Researcher: The target is the UPF0102 protein RT761_00070 from Atribacterota, or possibly one domain of it: MESTSKRIGQMGEEIASRIVTRRGKMKIIERNYRSRIGEIDIIARDRNTLVFIEVKTRAVLNAGFPEDSVTQYKQEKIRKVALYYLMSHGYNPNSIVFRFDVVSITFTGNDFAHPSIKYYKNAF

The starting design is a minibinder of 79 residues: MSERLALTIDPHDDGTVTVRVRRQRGRTVESGRGTFPREAFSRFVERELGGRRFPSQRAFLAALARAFVRLFRRRRAAQ

The two are predicted to dock like this:
Amino acid sequence: MESTSKRIGQMGEEIASRIVTRRGKMKIIERNYRSRIGEIDIIARDRNTLVFIEVKTRAVLNAGFPEDSVTQYKQEKIRKVALYYLMSHGYNPNSIVFRFDVVSITFTGNDFAHPSIKYYKNAF
Amino acid sequence: MSERLALTIDPHDDGTVTVRVRRQRGRTVESGRGTFPREAFSRFVERELGGRRFPSQRAFLAALARAFVRLFRRRRAAQ
């Protein structure tokens, strides 16, 4: 039996992928990129820009609590993993255009089919 | 005297889950925040709510919020 927290995270990642492709018109290059120094949830291409996307998913009852920003520590880690990805896949970090986006997905108690979604371009 | 509950469950990529809860009943307000390994969160959910059926996701989350209020009350008392 799958835990509630794992189910929420999996639903959020799937929804984020659909938002990136259908609304963002981006091409997903890789999902759940893992390296020894960290992870990136979605790597996508938006025309000539490589986009590294962090997916934040949460479940709330009623209004819940204000969502936390991506911490400075997490931002630094994502930047390092992105650089590692670029060098490992033959990109020149000095010539490629890239950015970091955040997708925030909030599931409310009565309707997990219609979450609240906020997309933050150039979030950090 | 109605009960007002707020709960947020934030799962993270590192395999942990942050839980925040507040319960207000009249003038009594109880709140708590904790970060747990996903496995510990799952065991807590099964221990406190396993075997129960809920008419909705809202009812499930409300029961879970109350369970976490009790947990954080116990942890505060142990300090």

Where does it sit?

Modeller: Its first strand pairs with the target strand carrying Ala59 and Leu61, and its sheet meets the target loop around Phe65 and Asp68. Its first helix lies by target Ser3 and Ser5, and its second reaches target Gly109. None of these binders has been made or assayed, so structures and outcomes alike are predictions.

Researcher: Call the best design so far the template. What does asparagine in place of Arg20 do?

Modeller: Predicted affinity is about unchanged. On the binder's second strand, arginine forms a salt bridge with target Asp68 and a hydrogen bond to the Pro66 backbone, but sits near the target's positive Arg58. Asparagine keeps only the contact with target Phe65, so lost attraction and relieved repulsion may cancel.

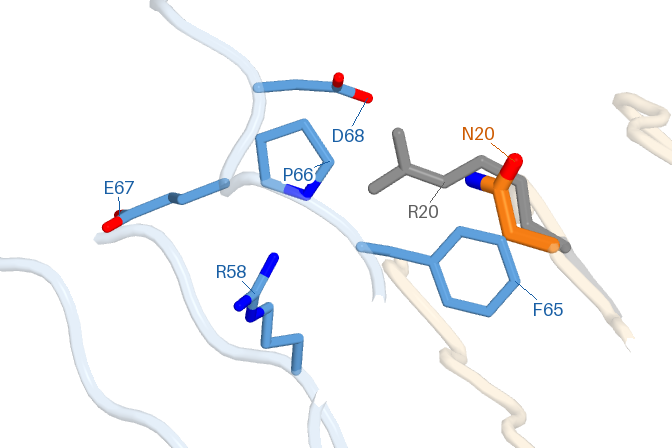
Asparagine (orange) in place of binder Arg20 (gray), with target Arg58, Phe65, Pro66 and Asp68 in blue. These views use one predicted model apiece and draw its polar contacts as dashes; the text counts only contacts that most of the models share.

Researcher: And tyrosine in place of Asp13?

Modeller: It ranks about level with the template. This loop aspartate pairs with target Lys74 but lies close to the target's acidic Glu13, Asp41 and Glu54. Tyrosine removes the charge and hydrogen-bonds to Glu13, yet gives up Lys74, perhaps an even trade.

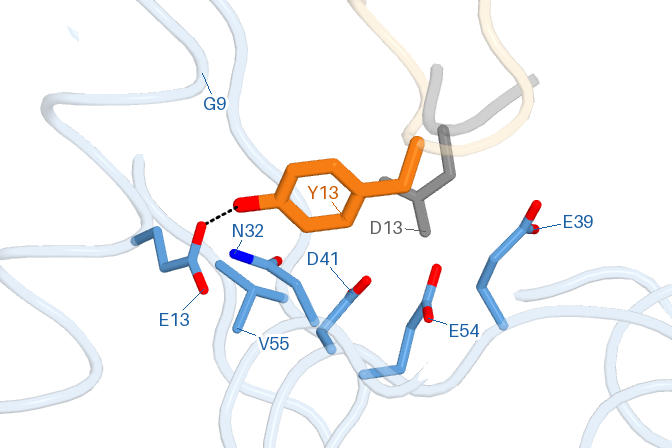
Tyrosine in place of binder Asp13, with target Glu13, Asp41 and Glu54.

Researcher: What about phenylalanine in place of Leu7?

Modeller: The prediction hardly moves. This first-strand position hydrogen-bonds to target Leu61, backbone to backbone. The ring adds packing against that leucine, to no evident benefit.

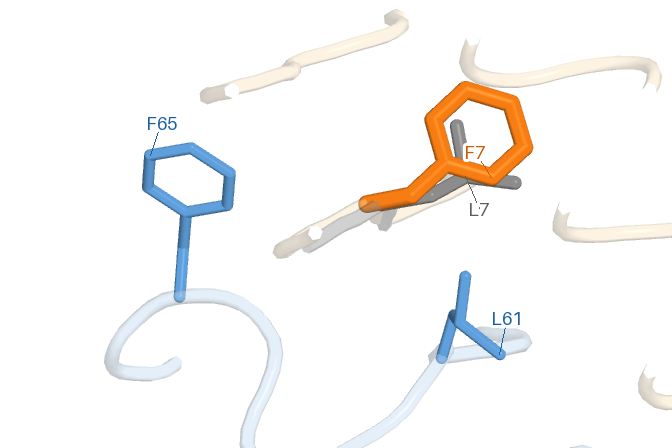
Phenylalanine in place of binder Leu7, with target Leu61 and Phe65.

Researcher: Suppose a candidate has valine in place of Leu5 and alanine in place of Leu7.

Modeller: It ranks about the same, so the starting design remains the template. Both first-strand positions keep their backbone bonds, and valine touches target Leu61 as leucine does. Elsewhere, binder Ala6 loses contact with target Phe65, and binder Arg58 loses its backbone bond to target Gly109.

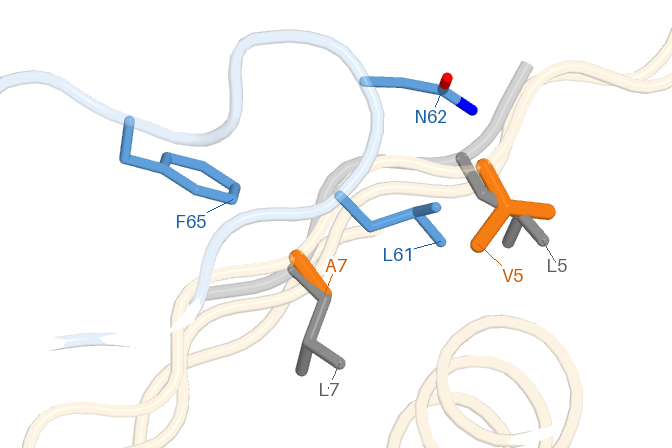
Valine in place of binder Leu5 and alanine in place of Leu7, with target Leu61, Asn62 and Phe65.

Researcher: How does alanine in place of Phe41 fare?

Modeller: It is a poorer predicted binder. The phenylalanine, on the first helix, rests against target Ser5. The variant cannot be placed reliably on the target, so its contacts are unknown. The ring may help seat the helix or support the binder's own fold.

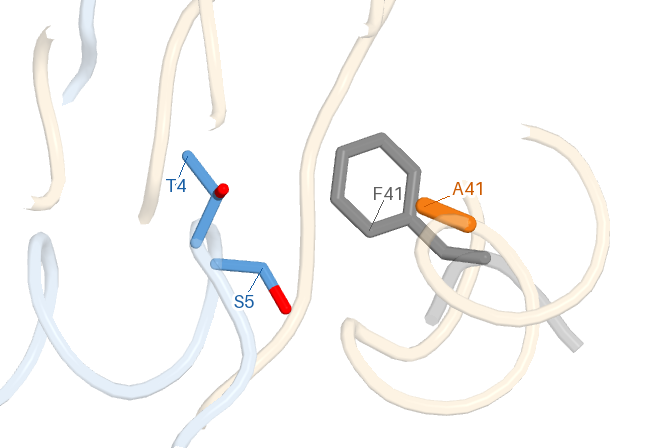
Alanine in place of binder Phe41, laid onto the template's pose, with target Thr4 and Ser5.

Researcher: And alanine in place of Leu7 on its own?

Modeller: That comes out ahead in the prediction and becomes the template. The backbone bond to target Leu61 persists, and binder Ala6 again loses target Phe65, so the contacts don't explain the gain. A small side chain may let the strands settle together more easily, a benefit that valine at binder position 5 apparently offsets.

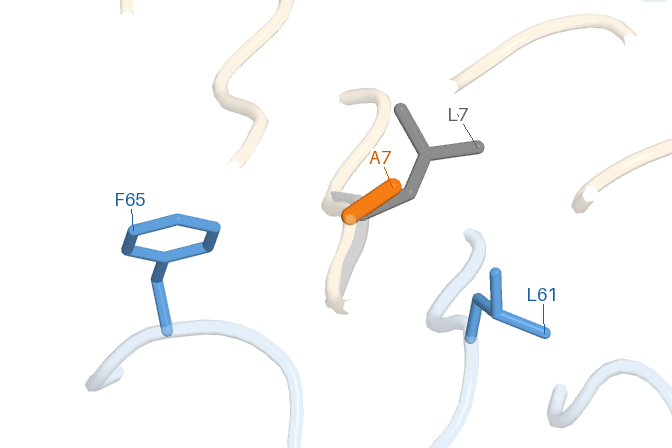
Alanine in place of binder Leu7, with target Leu61 and Phe65.

Researcher: From there, what about tyrosine in place of Ala7?

Modeller: Predicted affinity falls sharply. Alanine allows the backbone bond to target Leu61, whereas tyrosine yields no trustworthy arrangement of the complex. Bulk alone is an incomplete explanation, since phenylalanine ranks level with leucine here; the added hydroxyl may be hard to accommodate.

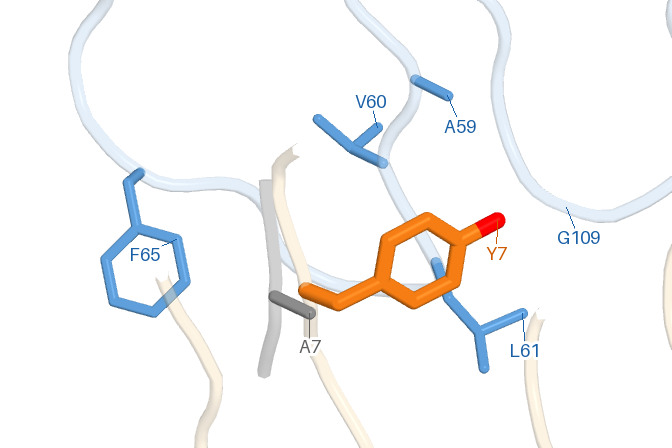
Tyrosine in place of binder Ala7, with target Ala59, Val60, Leu61 and Phe65.

Researcher: Take aspartate in place of Ser42 together with glutamate in place of Gln57.

Modeller: The pair is predicted to improve binding, and both enter the template. On the first helix, serine hydrogen-bonds only to target Ser3, while aspartate also reaches the side chain and backbone of target Ser5. A carboxylate generally suits the exposed amides at the start of a helix, as here. On the second helix, glutamate keeps glutamine's contact with target Phe112, touches Gly109 and adds a salt bridge to target Arg7. This candidate alone cannot divide the credit.

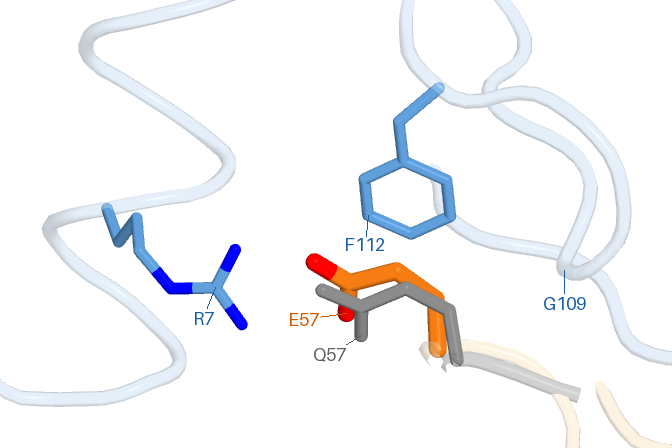
Glutamate in place of binder Gln57, with target Arg7, Gly109 and Phe112.

Researcher: What does serine in place of Asp13 give?

Modeller: A better predicted binder, which is carried forward. Serine replaces the salt bridge to target Lys74 with a hydrogen bond and takes a negative charge out of the target's acidic cluster. Tyrosine also removes the charge but loses the lysine, so the advantage probably lies in easing repulsion while keeping that partner.

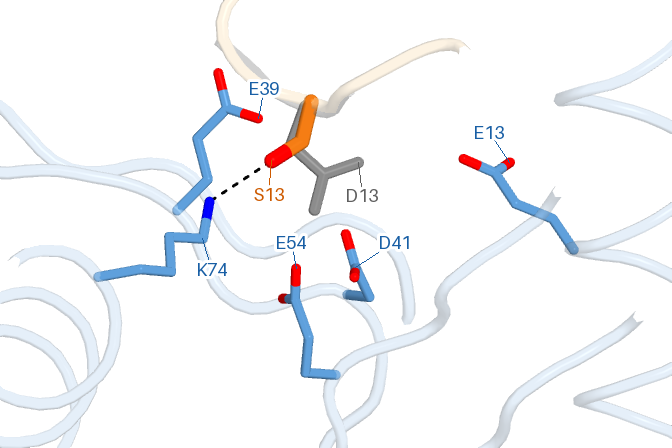
Serine in place of binder Asp13, with target Glu13, Asp41, Glu54 and Lys74.

Researcher: And glutamate in place of the binder's Arg58?

Modeller: Predicted binding holds about steady, and the template keeps arginine. This second-helix residue loses its contact with target Leu61 and its hydrogen bonds to target Asn62 and Asn110. Its backbone bond to target Gly109 survives, which suggests that the main chain matters more here than the side chain.

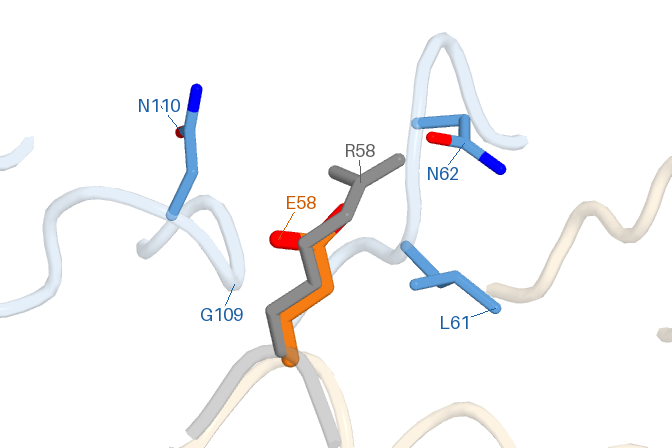
Glutamate in place of binder Arg58, with target Leu61, Asn62, Gly109 and Asn110.

Researcher: Next door, what about serine in place of Glu57?

Modeller: It ranks worse. Serine lies against target Asn110, Asp111 and Phe112, but it is short and neutral, and the salt bridge to target Arg7 disappears. That charge pair is the likely loss.

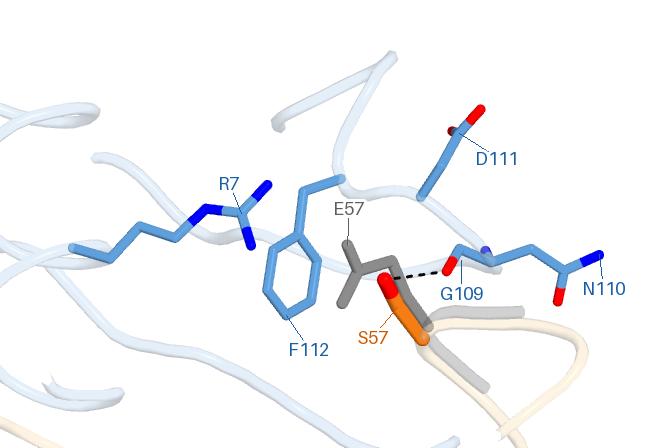
Serine in place of binder Glu57, with target Arg7, Asn110, Asp111 and Phe112.

Researcher: How about isoleucine in place of Ala7?

Modeller: The substitution is predicted to impair binding. Isoleucine keeps the backbone bond and adds side-chain contact with target Leu61, but binder Leu5 loses its own contact with that residue. A branched side chain may displace its neighbours more than it helps.

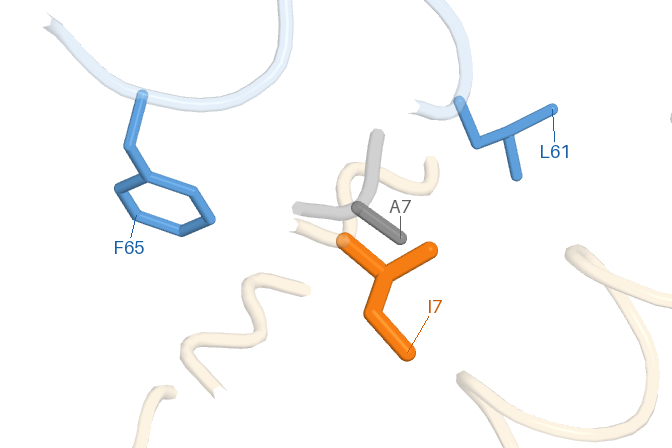
Isoleucine in place of binder Ala7, with target Leu61 and Phe65.

Researcher: And leucine in place of Ala7, with tyrosine in place of binder Arg58?

Modeller: This candidate comes out behind in the prediction. Leucine adds packing against target Leu61. Tyrosine retains arginine's hydrogen bonds to target Asn62 and Gly109, but not the one to Asn110. The earlier comparison of leucine with alanine makes position 7 a plausible cause, though tyrosine's share is unknown.

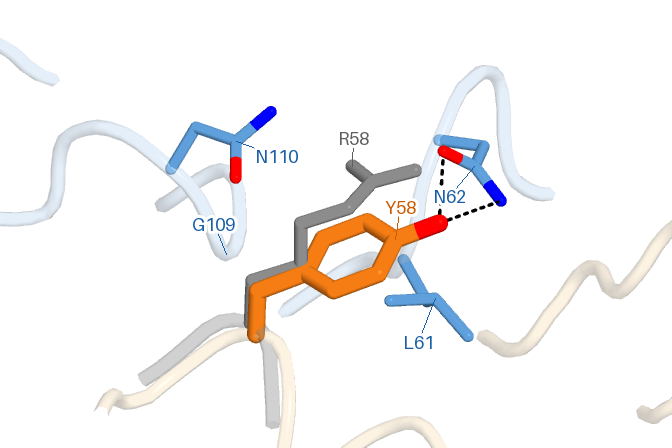
Tyrosine in place of binder Arg58, with target Leu61, Asn62, Gly109 and Asn110.

Researcher: What happens with phenylalanine in place of the binder's Leu61?

Modeller: Predicted affinity falls. From the second helix, leucine touches target Leu61 and Phe112. The ring spreads over target Ala59, Val60, Leu61 and Gly109 but leaves Phe112. Binder Glu57 and Arg58 also stop packing against target Gly109, and binder Phe60 parts from target Thr4, as though the ring nudges the helix aside.

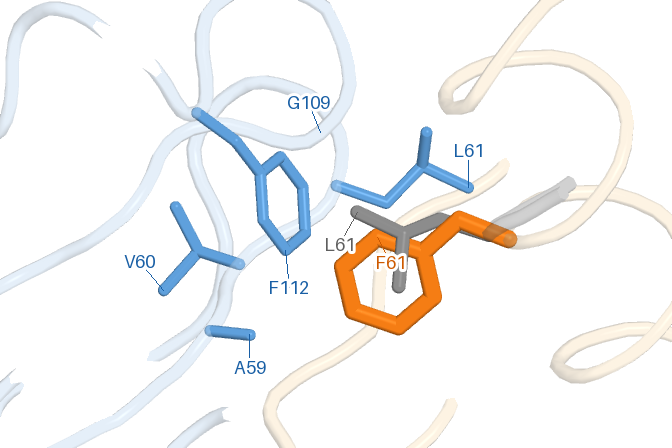
Phenylalanine in place of binder Leu61, with target Ala59, Val60, Leu61, Gly109 and Phe112.

Researcher: And valine in place of Pro11?

Modeller: Predicted affinity rises, and valine joins the template. Both residues touch target Ile8 from the first strand, but valine adds a backbone hydrogen bond with target Thr57. Proline has no amide hydrogen and restricts the backbone, so replacing it probably lets the strand pairing run further. Binder Ser13 also gains a hydrogen bond to target Asp41, while binder Arg38 loses its bonds to target Ser5.

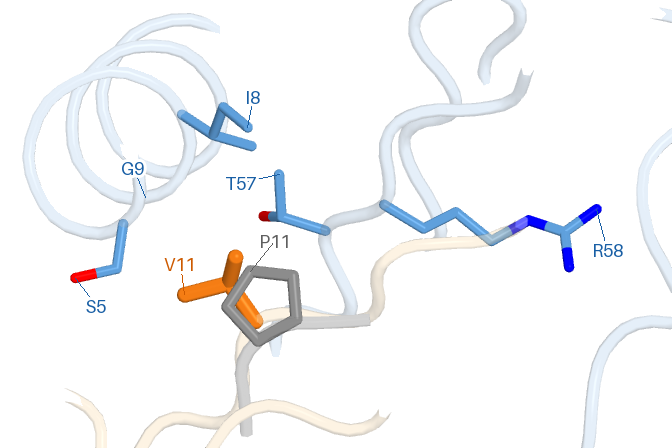
Valine in place of binder Pro11, with target Ile8 and Thr57.

Researcher: What about serine in place of Asp42?

Modeller: It is a far poorer predicted binder. Aspartate hydrogen-bonds to target Ser3 and Ser5 and to the backbone of Thr4 and Ser5, whereas serine holds no consistent contact. Binder Phe41 also leaves target Thr4, and the salt bridge from binder Glu57 to target Arg7 breaks. This single substitution isolates the aspartate's importance and suggests that it anchors the surrounding interface.

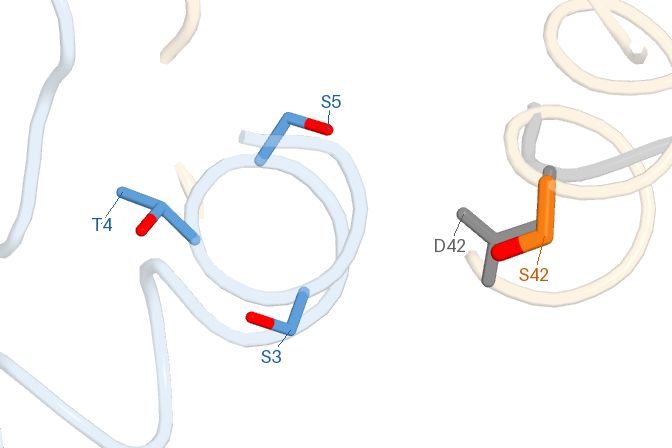
Serine in place of binder Asp42, with target Ser3, Thr4 and Ser5.

Researcher: And aspartate in place of Ser13 combined with serine in place of Asp42?

Modeller: That ranks far worse than the template. Aspartate 13 regains the salt bridge to target Lys74 but loses serine's hydrogen bond to target Asp41 and brings a like charge near Glu39, Asp41 and Glu54. Serine 42 only grazes target Ser3 and Ser5. Since that substitution causes a large drop alone, the cost at position 13 cannot be separated here.

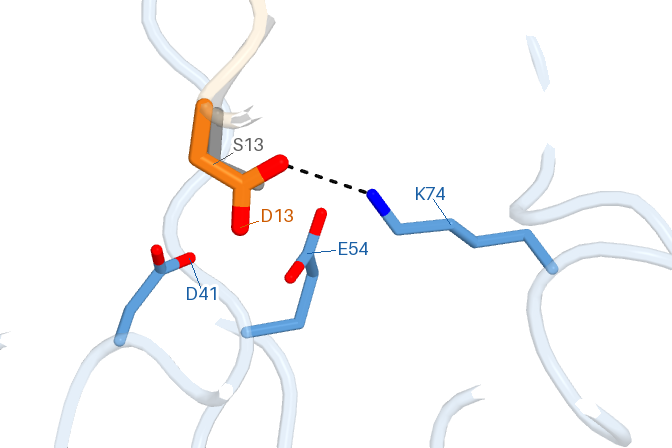
Aspartate in place of binder Ser13, with target Asp41, Glu54 and Lys74.

Researcher: Which design is best overall?

Modeller: The template carrying Ala7, Val11, Ser13, Asp42 and Glu57. It ranks far better than the start, and its interface is predicted with confidence: MSERLAATIDVHSDGTVTVRVRRQRGRTVESGRGTFPREAFDRFVERELGGRRFPSERAFLAALARAFVRLFRRRRAAQ

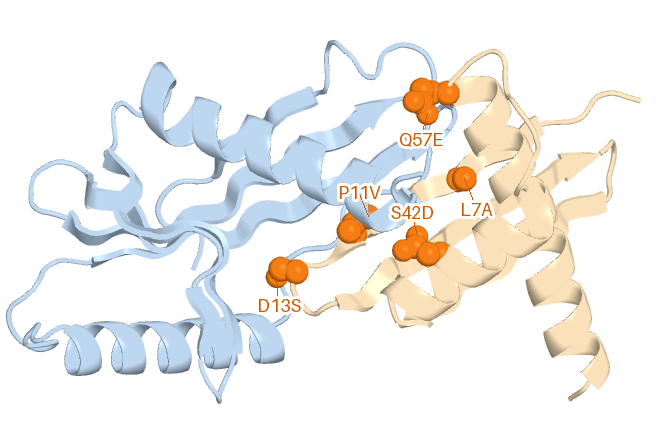
The whole final complex, with the target pale blue, the binder pale orange and the side chains that differ from the start as orange spheres.

Researcher: So what does this target want from a binder?

Modeller: The predictions favor a first strand whose backbone pairs with target Leu61, Ala59 and Thr57 through binder positions 7, 9 and 11, with a small alanine at 7 and valine rather than proline at 11. On the binder's helices, they favor aspartate at 42 to meet target Ser3 through Ser5, the phenylalanine beside it at 41, glutamate at 57 for target Arg7, and leucine at 61. At binder position 13, a small, neutral hydrogen-bonding side chain suits the acidic patch around target Lys74. Binder positions 20 and 58 appear more tolerant.

They argue against larger side chains at binder position 7, especially tyrosine, along with a negative charge at 13, alanine at 41, serine at 42 or 57, and phenylalanine at 61. Added bulk at 7 and 61 brings new contacts without better predicted binding, while backbone pairing and well-placed polar groups appear to count for more.